The chemical problem at this site on a Crp/Fnr family transcriptional regulator from Pseudomonadota was one of mixed character. Aromatic and aliphatic side chains lay among charged and polar ones on a largely helical surface, so a binder had to cover nonpolar patches while accommodating their polar neighbors. All structures and binding effects described here were model predictions, and experiments might show otherwise.

The target sequence was: MPTDESRLLELFNELNEADRHALIRYAEFLAGRPVAGLPQPQAAAPAEPVLPETPKPIPRPESESVIKAVKRLSESYYMLDKNKLLNETSPLVTEHVMYGKAAEEVIDRLETVFEEHYQAYLERWS

The starting design, a three-helix minibinder of 93 residues, served as the initial baseline: SEEERRRRRRRILEEILRQLERLIRRLRSVRVDDEEAREALEKLLRQIRKMVRYILRSGSPSEERFEQLVEFYEWALEQIEQYVREEERRRRQ

Structure prediction before any mutation:
Amino acid sequence: MPTDESRLLELFNELNEADRHALIRYAEFLAGRPVAGLPQPQAAAPAEPVLPETPKPIPRPESESVIKAVKRLSESYYMLDKNKLLNETSPLVTEHVMYGKAAEEVIDRLETVFEEHYQAYLERWS
Amino acid sequence: SEEERRRRRRRILEEILRQLERLIRRLRSVRVDDEEAREALEKLLRQIRKMVRYILRSGSPSEERFEQLVEFYEWALEQIEQYVREEERRRRQ
């Protein structure tokens, strides 16, 4: 049987570069190290926008998993507070996975949650 | 074979459970500037842990339920990665 180290290296070599970085950061977090985002040439924290941002137009596919819907909606509504959305979306995903609520019903609820938060965001600018 | 796939799925869930327990413990021990984010992430991980424990007690997860749970877990890891990046950026301002 290959060792855990050998197995990890095989998997690491199969990953693309973005996934390799994710694996390293996850390993650093588990090891209790200070999680350094590598110092990269990156912009300073973005300034607050002058005008409200609009959602990216990402069409809802005919069929998708509940998690794919969360990812799609999170990408579309990138300007919204991620922590508040996380608190509201995770119970909805749980209704699907644990209690068998239909994916379409949960996705409809997710879209409503995101739309309501976006309206609240817009009210901030009025 | 189907039996091999079932065993593999179960082993993966057992590993995910071990990782969830480590992540939850780590999140509780870390002092952070954004405590609301830490609490939200901890709650998410506890929900996934509950799901994994439930499925493991139930014996054989269907392929569909297994895939849904793995996808949920991977999404949770992405949220943790984003949180870590935001904490580092905040420290550098």

The first mutant combined A40→H and E86→D. In the binder's second helix, A40 had grazed the target's N83, L86 and N87, whereas E86, in the third, had no lasting partner. Predicted affinity fell sharply, and no reliable complex was modelled. An imidazole ring may have been too bulky for the space around the alanine, although the replacements were not tested separately.

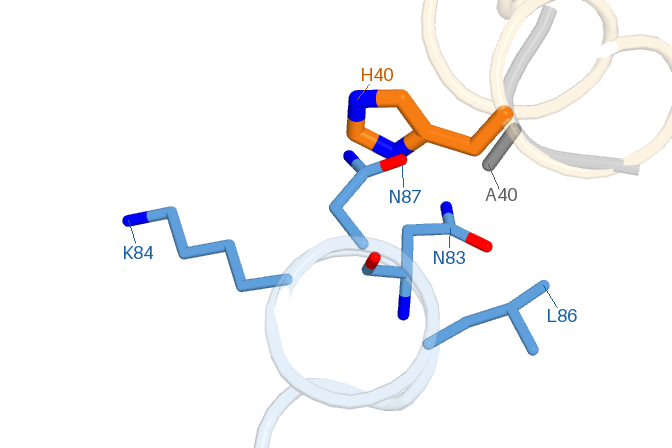
A40→H laid onto the earlier pose beside target N83, K84, L86 and N87, with the old side chain gray, the new one orange and the target's residues blue. Dashes in these pictures mark polar contacts in a single prediction; the text follows the consensus of the predictions, so the two can differ.

L44→H and Q47→P altered the second helix, where L44 had rested against target L86 and Q47 had hydrogen-bonded to target S90. The pair was predicted to weaken binding greatly and left the pose uncertain. Histidine is a polar substitute for leucine, and proline disrupts helical hydrogen bonding, so either could have been responsible.

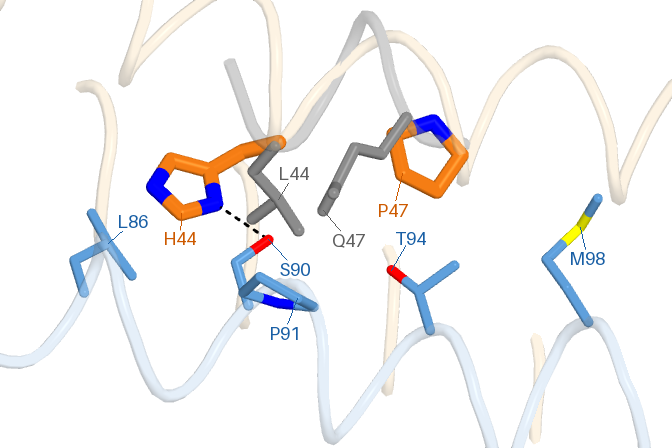
L44→H and Q47→P with target L86, S90, P91, T94 and M98.

In the third helix, E71→N and F72→N were made together. E71 had hydrogen-bonded to target S65 and leaned on I67, while F72 had covered the target's I67, S90 and V93. This mutant scored far below the baseline, with no dependable placement. The short amides probably supplied neither the glutamate's reach nor the ring's nonpolar surface.

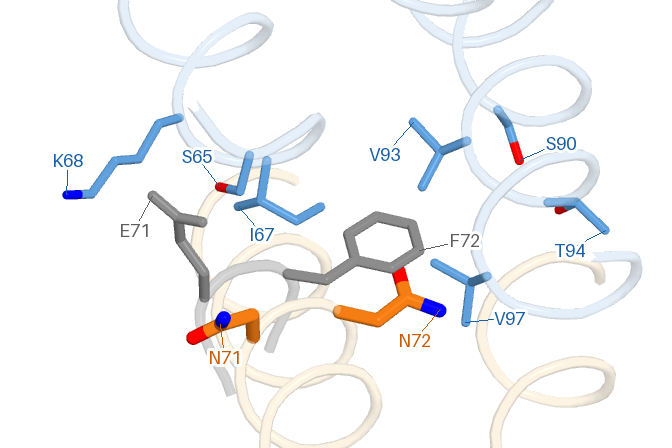
E71→N and F72→N with target S65, I67, S90 and V93, among others.

The same glutamate underwent E71→R alongside E81→D, which shortened the binder's salt-bridge partner for target R25. Predicted affinity was much lower, and again no pose could be trusted. Arginine could not accept a hydrogen bond from target S65 as glutamate could, and aspartate may have fallen short of R25.

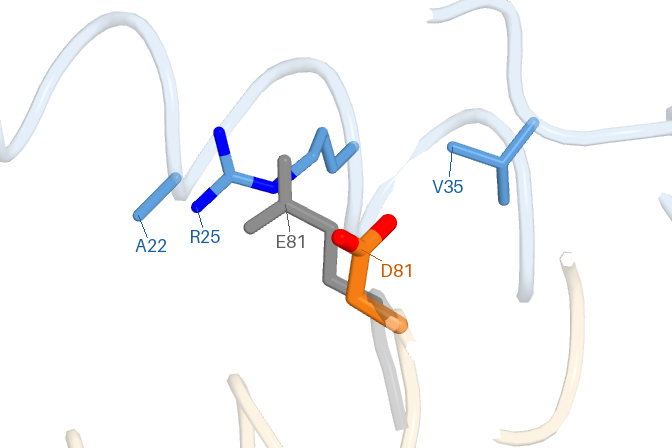
E81→D with target A22, R25 and V35.

Q19→N shortened a first-helix residue that had hydrogen-bonded to target Y26, and the accompanying E78→Q neutralized the partner of target K71. Predicted affinity was essentially unchanged, and the baseline was retained. In a shifted pose, binder N19 lost its contact and Q78 only brushed the lysine, suggesting that neither original interaction was indispensable.

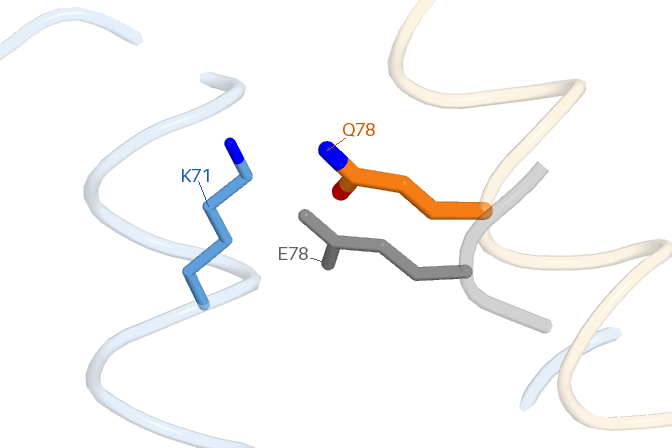
E78→Q with target K71.

Q68→N and E78→P affected third-helix residues that had engaged target H96 and K71, through a hydrogen bond and a salt bridge respectively. The mutant was expected to be a far weaker binder and had no credible pose. Since glutamine had been tolerated at position 78, helix distortion by proline was a likelier cause than loss of charge, though the shorter N68 may have contributed.

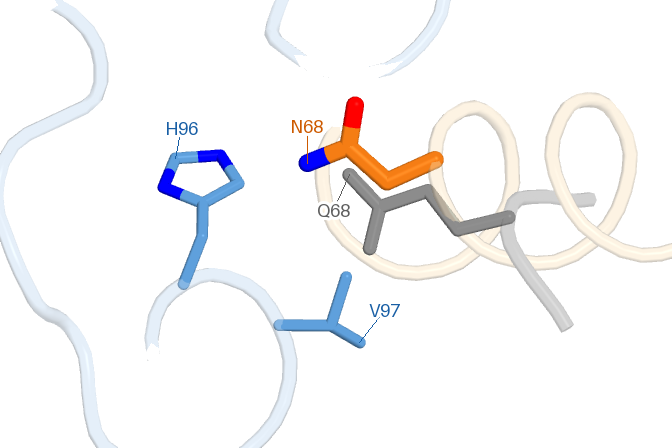
Q68→N with target H96 and V97.

W75→Y and R92→A followed in the same helix. The tryptophan had lain against the target's V70, K71 and L86, and the arginine had made no persistent contact. Predicted affinity rose, and this mutant became the baseline. Y75 preserved those contacts and added target I67, while A92 stayed clear of the target. The smaller ring plausibly fitted this mostly aliphatic patch better, although its effect was not isolated.

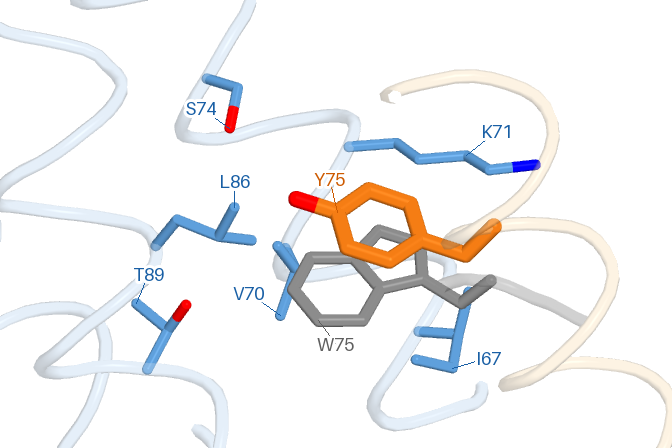
W75→Y with target I67, V70, K71, S74, L86 and T89.

R18→E reversed a first-helix charge that had sat near a like-charged target arginine, and E78→A removed the side chain paired with target K71. Together they were predicted to weaken binding severely. The pose moved and neither new residue held a contact, although binder Q47 gained a hydrogen bond to target T94. The salt bridge alone was an unlikely explanation, given the tolerance of Q78; side-chain length or the change at position 18 may have mattered.

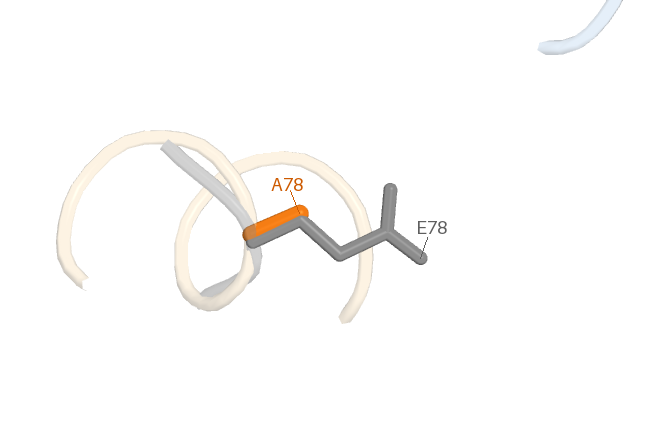
E78→A, with the old binder laid onto the new pose and no target residue near enough to draw.

The next mutant carried E15→K and A40→G. Binder E15 had only skimmed target L11, while A40 now sat against target N83. It scored well below the baseline. As the binder shifted, K15 found no partner and G40 made only a glancing contact with target N87. Glycine lacks alanine's methyl group and favors helices less. Taken with the histidine result, this suggested that position 40 suited a small helix-forming residue, though both tests included another replacement.

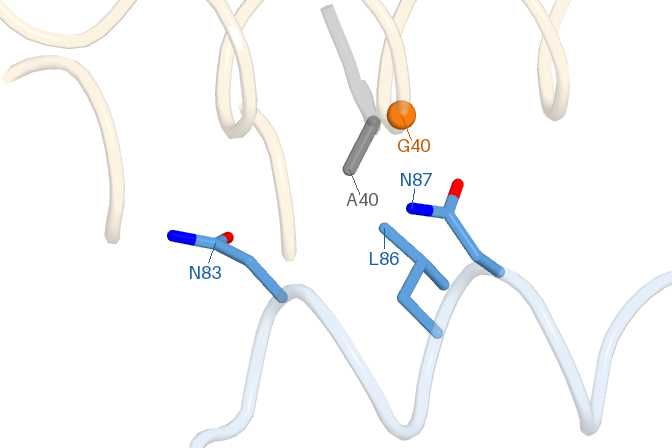
A40→G with target N83, L86 and N87.

R7→E and K50→E reversed charges in the binder's first and second helices, at positions without stable target contacts. Predicted affinity was higher, and both were carried forward. The pose shifted, but neither glutamate engaged the target, so direct contacts did not account for the gain.

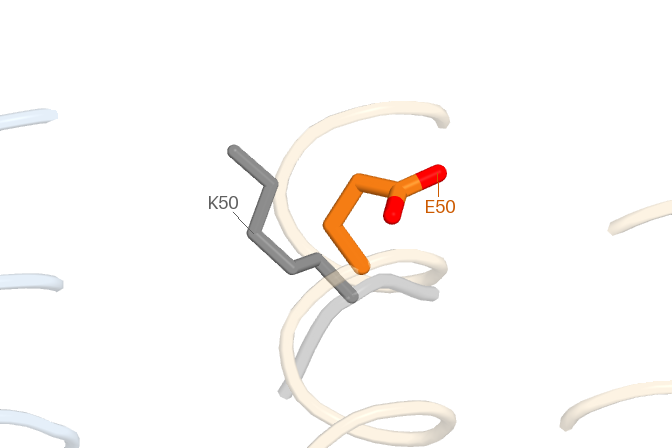
K50→E, with no target residue close enough to be shown.

K43→F and I55→F in the second helix were combined with E88→A in the third. K43 had lightly touched target N87, E88 had grazed target V35, and I55 had lacked a regular partner. The combination was predicted to strengthen binding and became the baseline. F43 lay across the target's N87 and P91, while F55 and A88 just reached its V97 and R25, respectively. In the adjusted pose, binder A40 met target L86, and binder I80 and V84 met target F29. Broader nonpolar burial was a plausible reason, with no single replacement identifiable as its source.

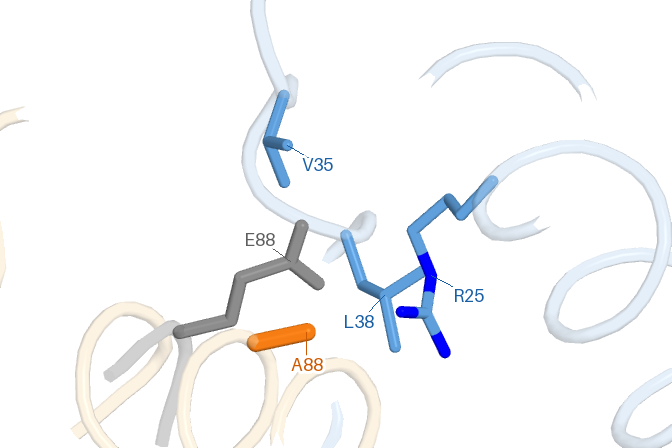
E88→A with target R25, V35 and L38.

Q68→G, V84→I and A92→R all lay in the third helix. Q68 had contacted the target's H96 and V97, hydrogen-bonding to the former; V84 had rested on its R25 and F29; and A92 had skimmed its L38 and Q40. The mutant scored about level with the baseline and was not adopted. The pose shifted, leaving G68 faintly touching target V97, I84 on target F29 alone and R92 unengaged, while binder R26 left target G32. The hydrogen bond at position 68 thus appeared dispensable.

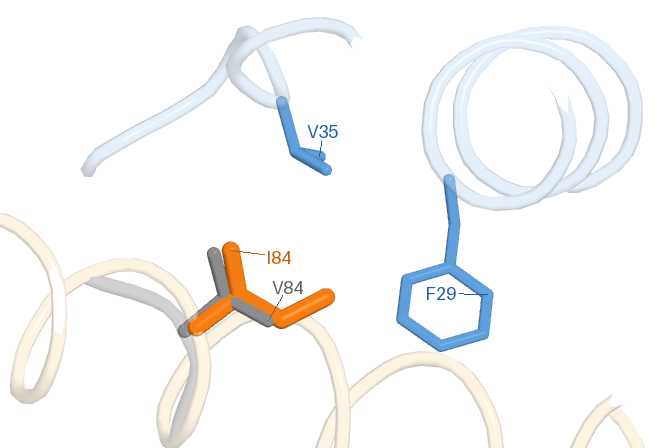
V84→I with target F29 and V35, the old binder laid onto the new pose.

L23→R, E36→L and Q68→E placed a replacement in each helix. L23 had nestled against the target's F29 and L30, E36 had lain near its similarly charged D81, and Q68 had contacted its H96 and V97. Predicted affinity fell. E68 kept the hydrogen bond to target H96 but left V97, and L36 grazed target N83. R23 made no lasting contact, binder R26 and I80 both lost target F29, and R26 also lost G32. Introducing a charge probably disturbed the nonpolar cluster around that phenylalanine.

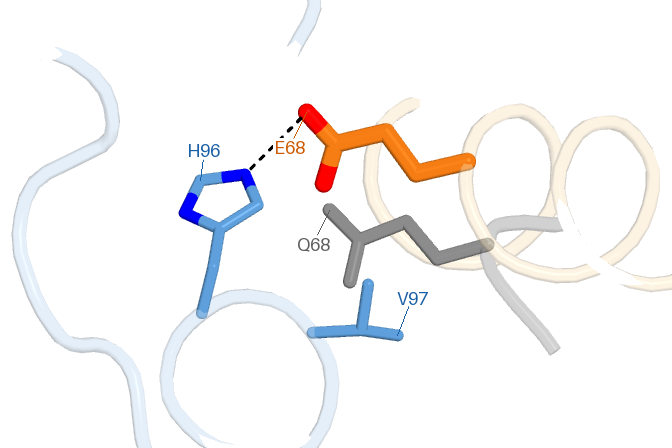
Q68→E with target H96 and V97.

A37→L enlarged a second-helix residue that had brushed target N83, while E71→D shortened the side chain contacting target S65 and I67. A much weaker binder was expected from this pair. L37 reached the target's K82 and N83, and new hydrogen bonds formed elsewhere, but D71 kept only the I67 contact and binder L44 lost target L86. Every mutant altered at position 71 had fared badly, suggesting a need for glutamate's length and charge, although none had isolated it.

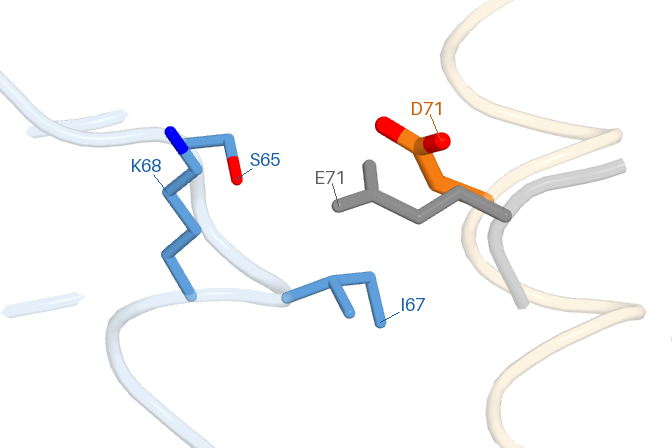
E71→D with target S65, I67 and K68.

D33→L changed a binder loop residue with no fixed partner, and M51→V shortened a second-helix side chain that had spanned the target's T94, V97 and M98. The mutant scored above the baseline and replaced it. L33 remained unengaged, and V51 touched only target M98. Nearby in the loop, however, binder V30 and V32 gained target G32 and V35, respectively, and binder E36 settled against target N83. Closer loop packing may have outweighed the losses, which included binder F72 leaving target I67 and S90, and binder V84 leaving target F29.

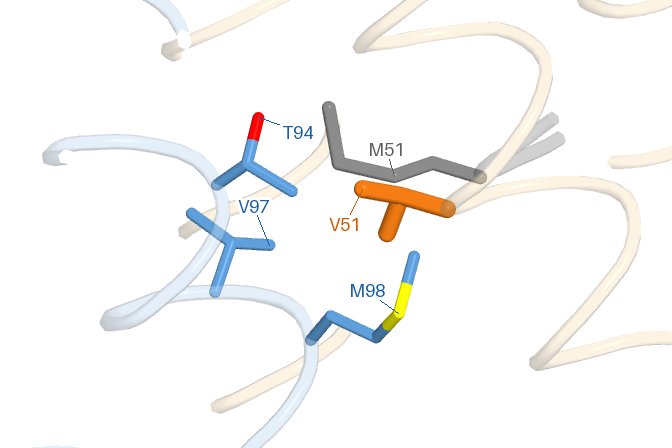
M51→V with target T94, V97 and M98.

R26→H and R91→K replaced arginines in the first and third helices. R26 had lain against the target's F29 and G32 and hydrogen-bonded to its L30 backbone; R91 had hydrogen-bonded to target Q40 while sitting near the like charge of R25. Predicted affinity scarcely moved, and the baseline stood. Neither new residue held a contact in the shifted pose, and further contacts with the target's F29, V35 and S90 disappeared. These losses left the neutral outcome unexplained.

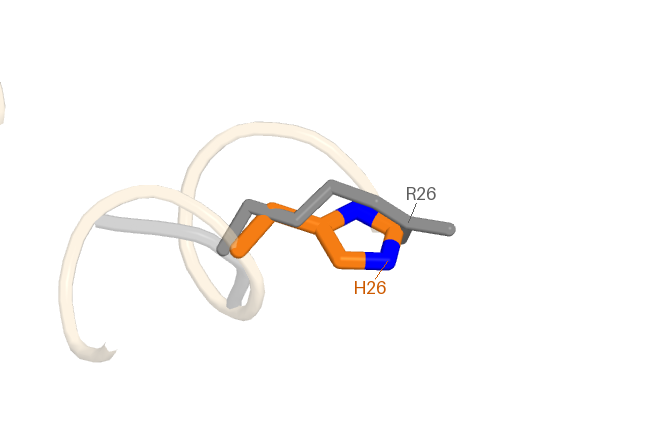
R26→H, with the old binder laid onto the new pose and no target residue within drawing range.

The best design overall therefore carried R7→E, D33→L, K43→F, K50→E, M51→V, I55→F, W75→Y, E88→A and R92→A. Its interface was modelled with confidence, and its predicted affinity was far higher than that of the starting design.

Its sequence was: SEEERRERRRRILEEILRQLERLIRRLRSVRVLDEEAREALEFLLRQIREVVRYFLRSGSPSEERFEQLVEFYEYALEQIEQYVREEARRRAQ

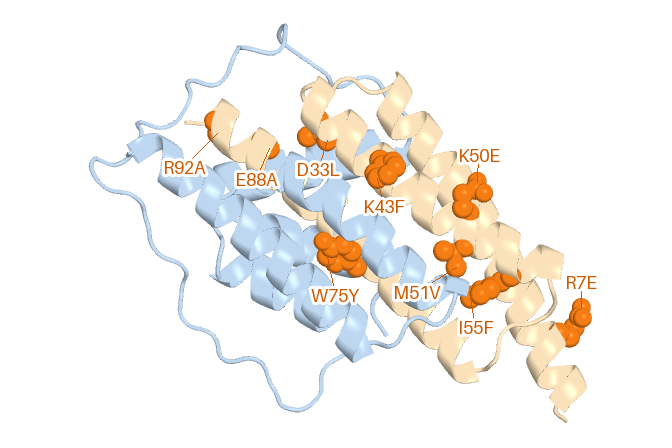
The final complex, with the target pale blue, the binder pale orange and side chains differing from the start as orange spheres.

The predictions favored a binder that covered several nonpolar patches at once, although the grouped replacements made each positional preference an inference. Target F29 was enclosed by the aliphatic binder residues L23, L27, V30 and I80. Target L86 was met by a small A40, a nonpolar L44 and the ring of Y75, which extended to the target's I67, V70 and K71. The stretch from target N87 to M98 suited phenylalanines at binder positions 43, 55 and 72, with valine sufficient at 51.

Among polar contacts, the predictions most consistently favored glutamate at binder position 71, facing target S65, whereas the hydrogen bonds from positions 19 and 68 and the charge at 78 appeared negotiable. They disfavored proline within the contacting helices, histidine or glycine at 40, alanine at 78, and polar or charged residues at the nonpolar positions 23, 44 and 72.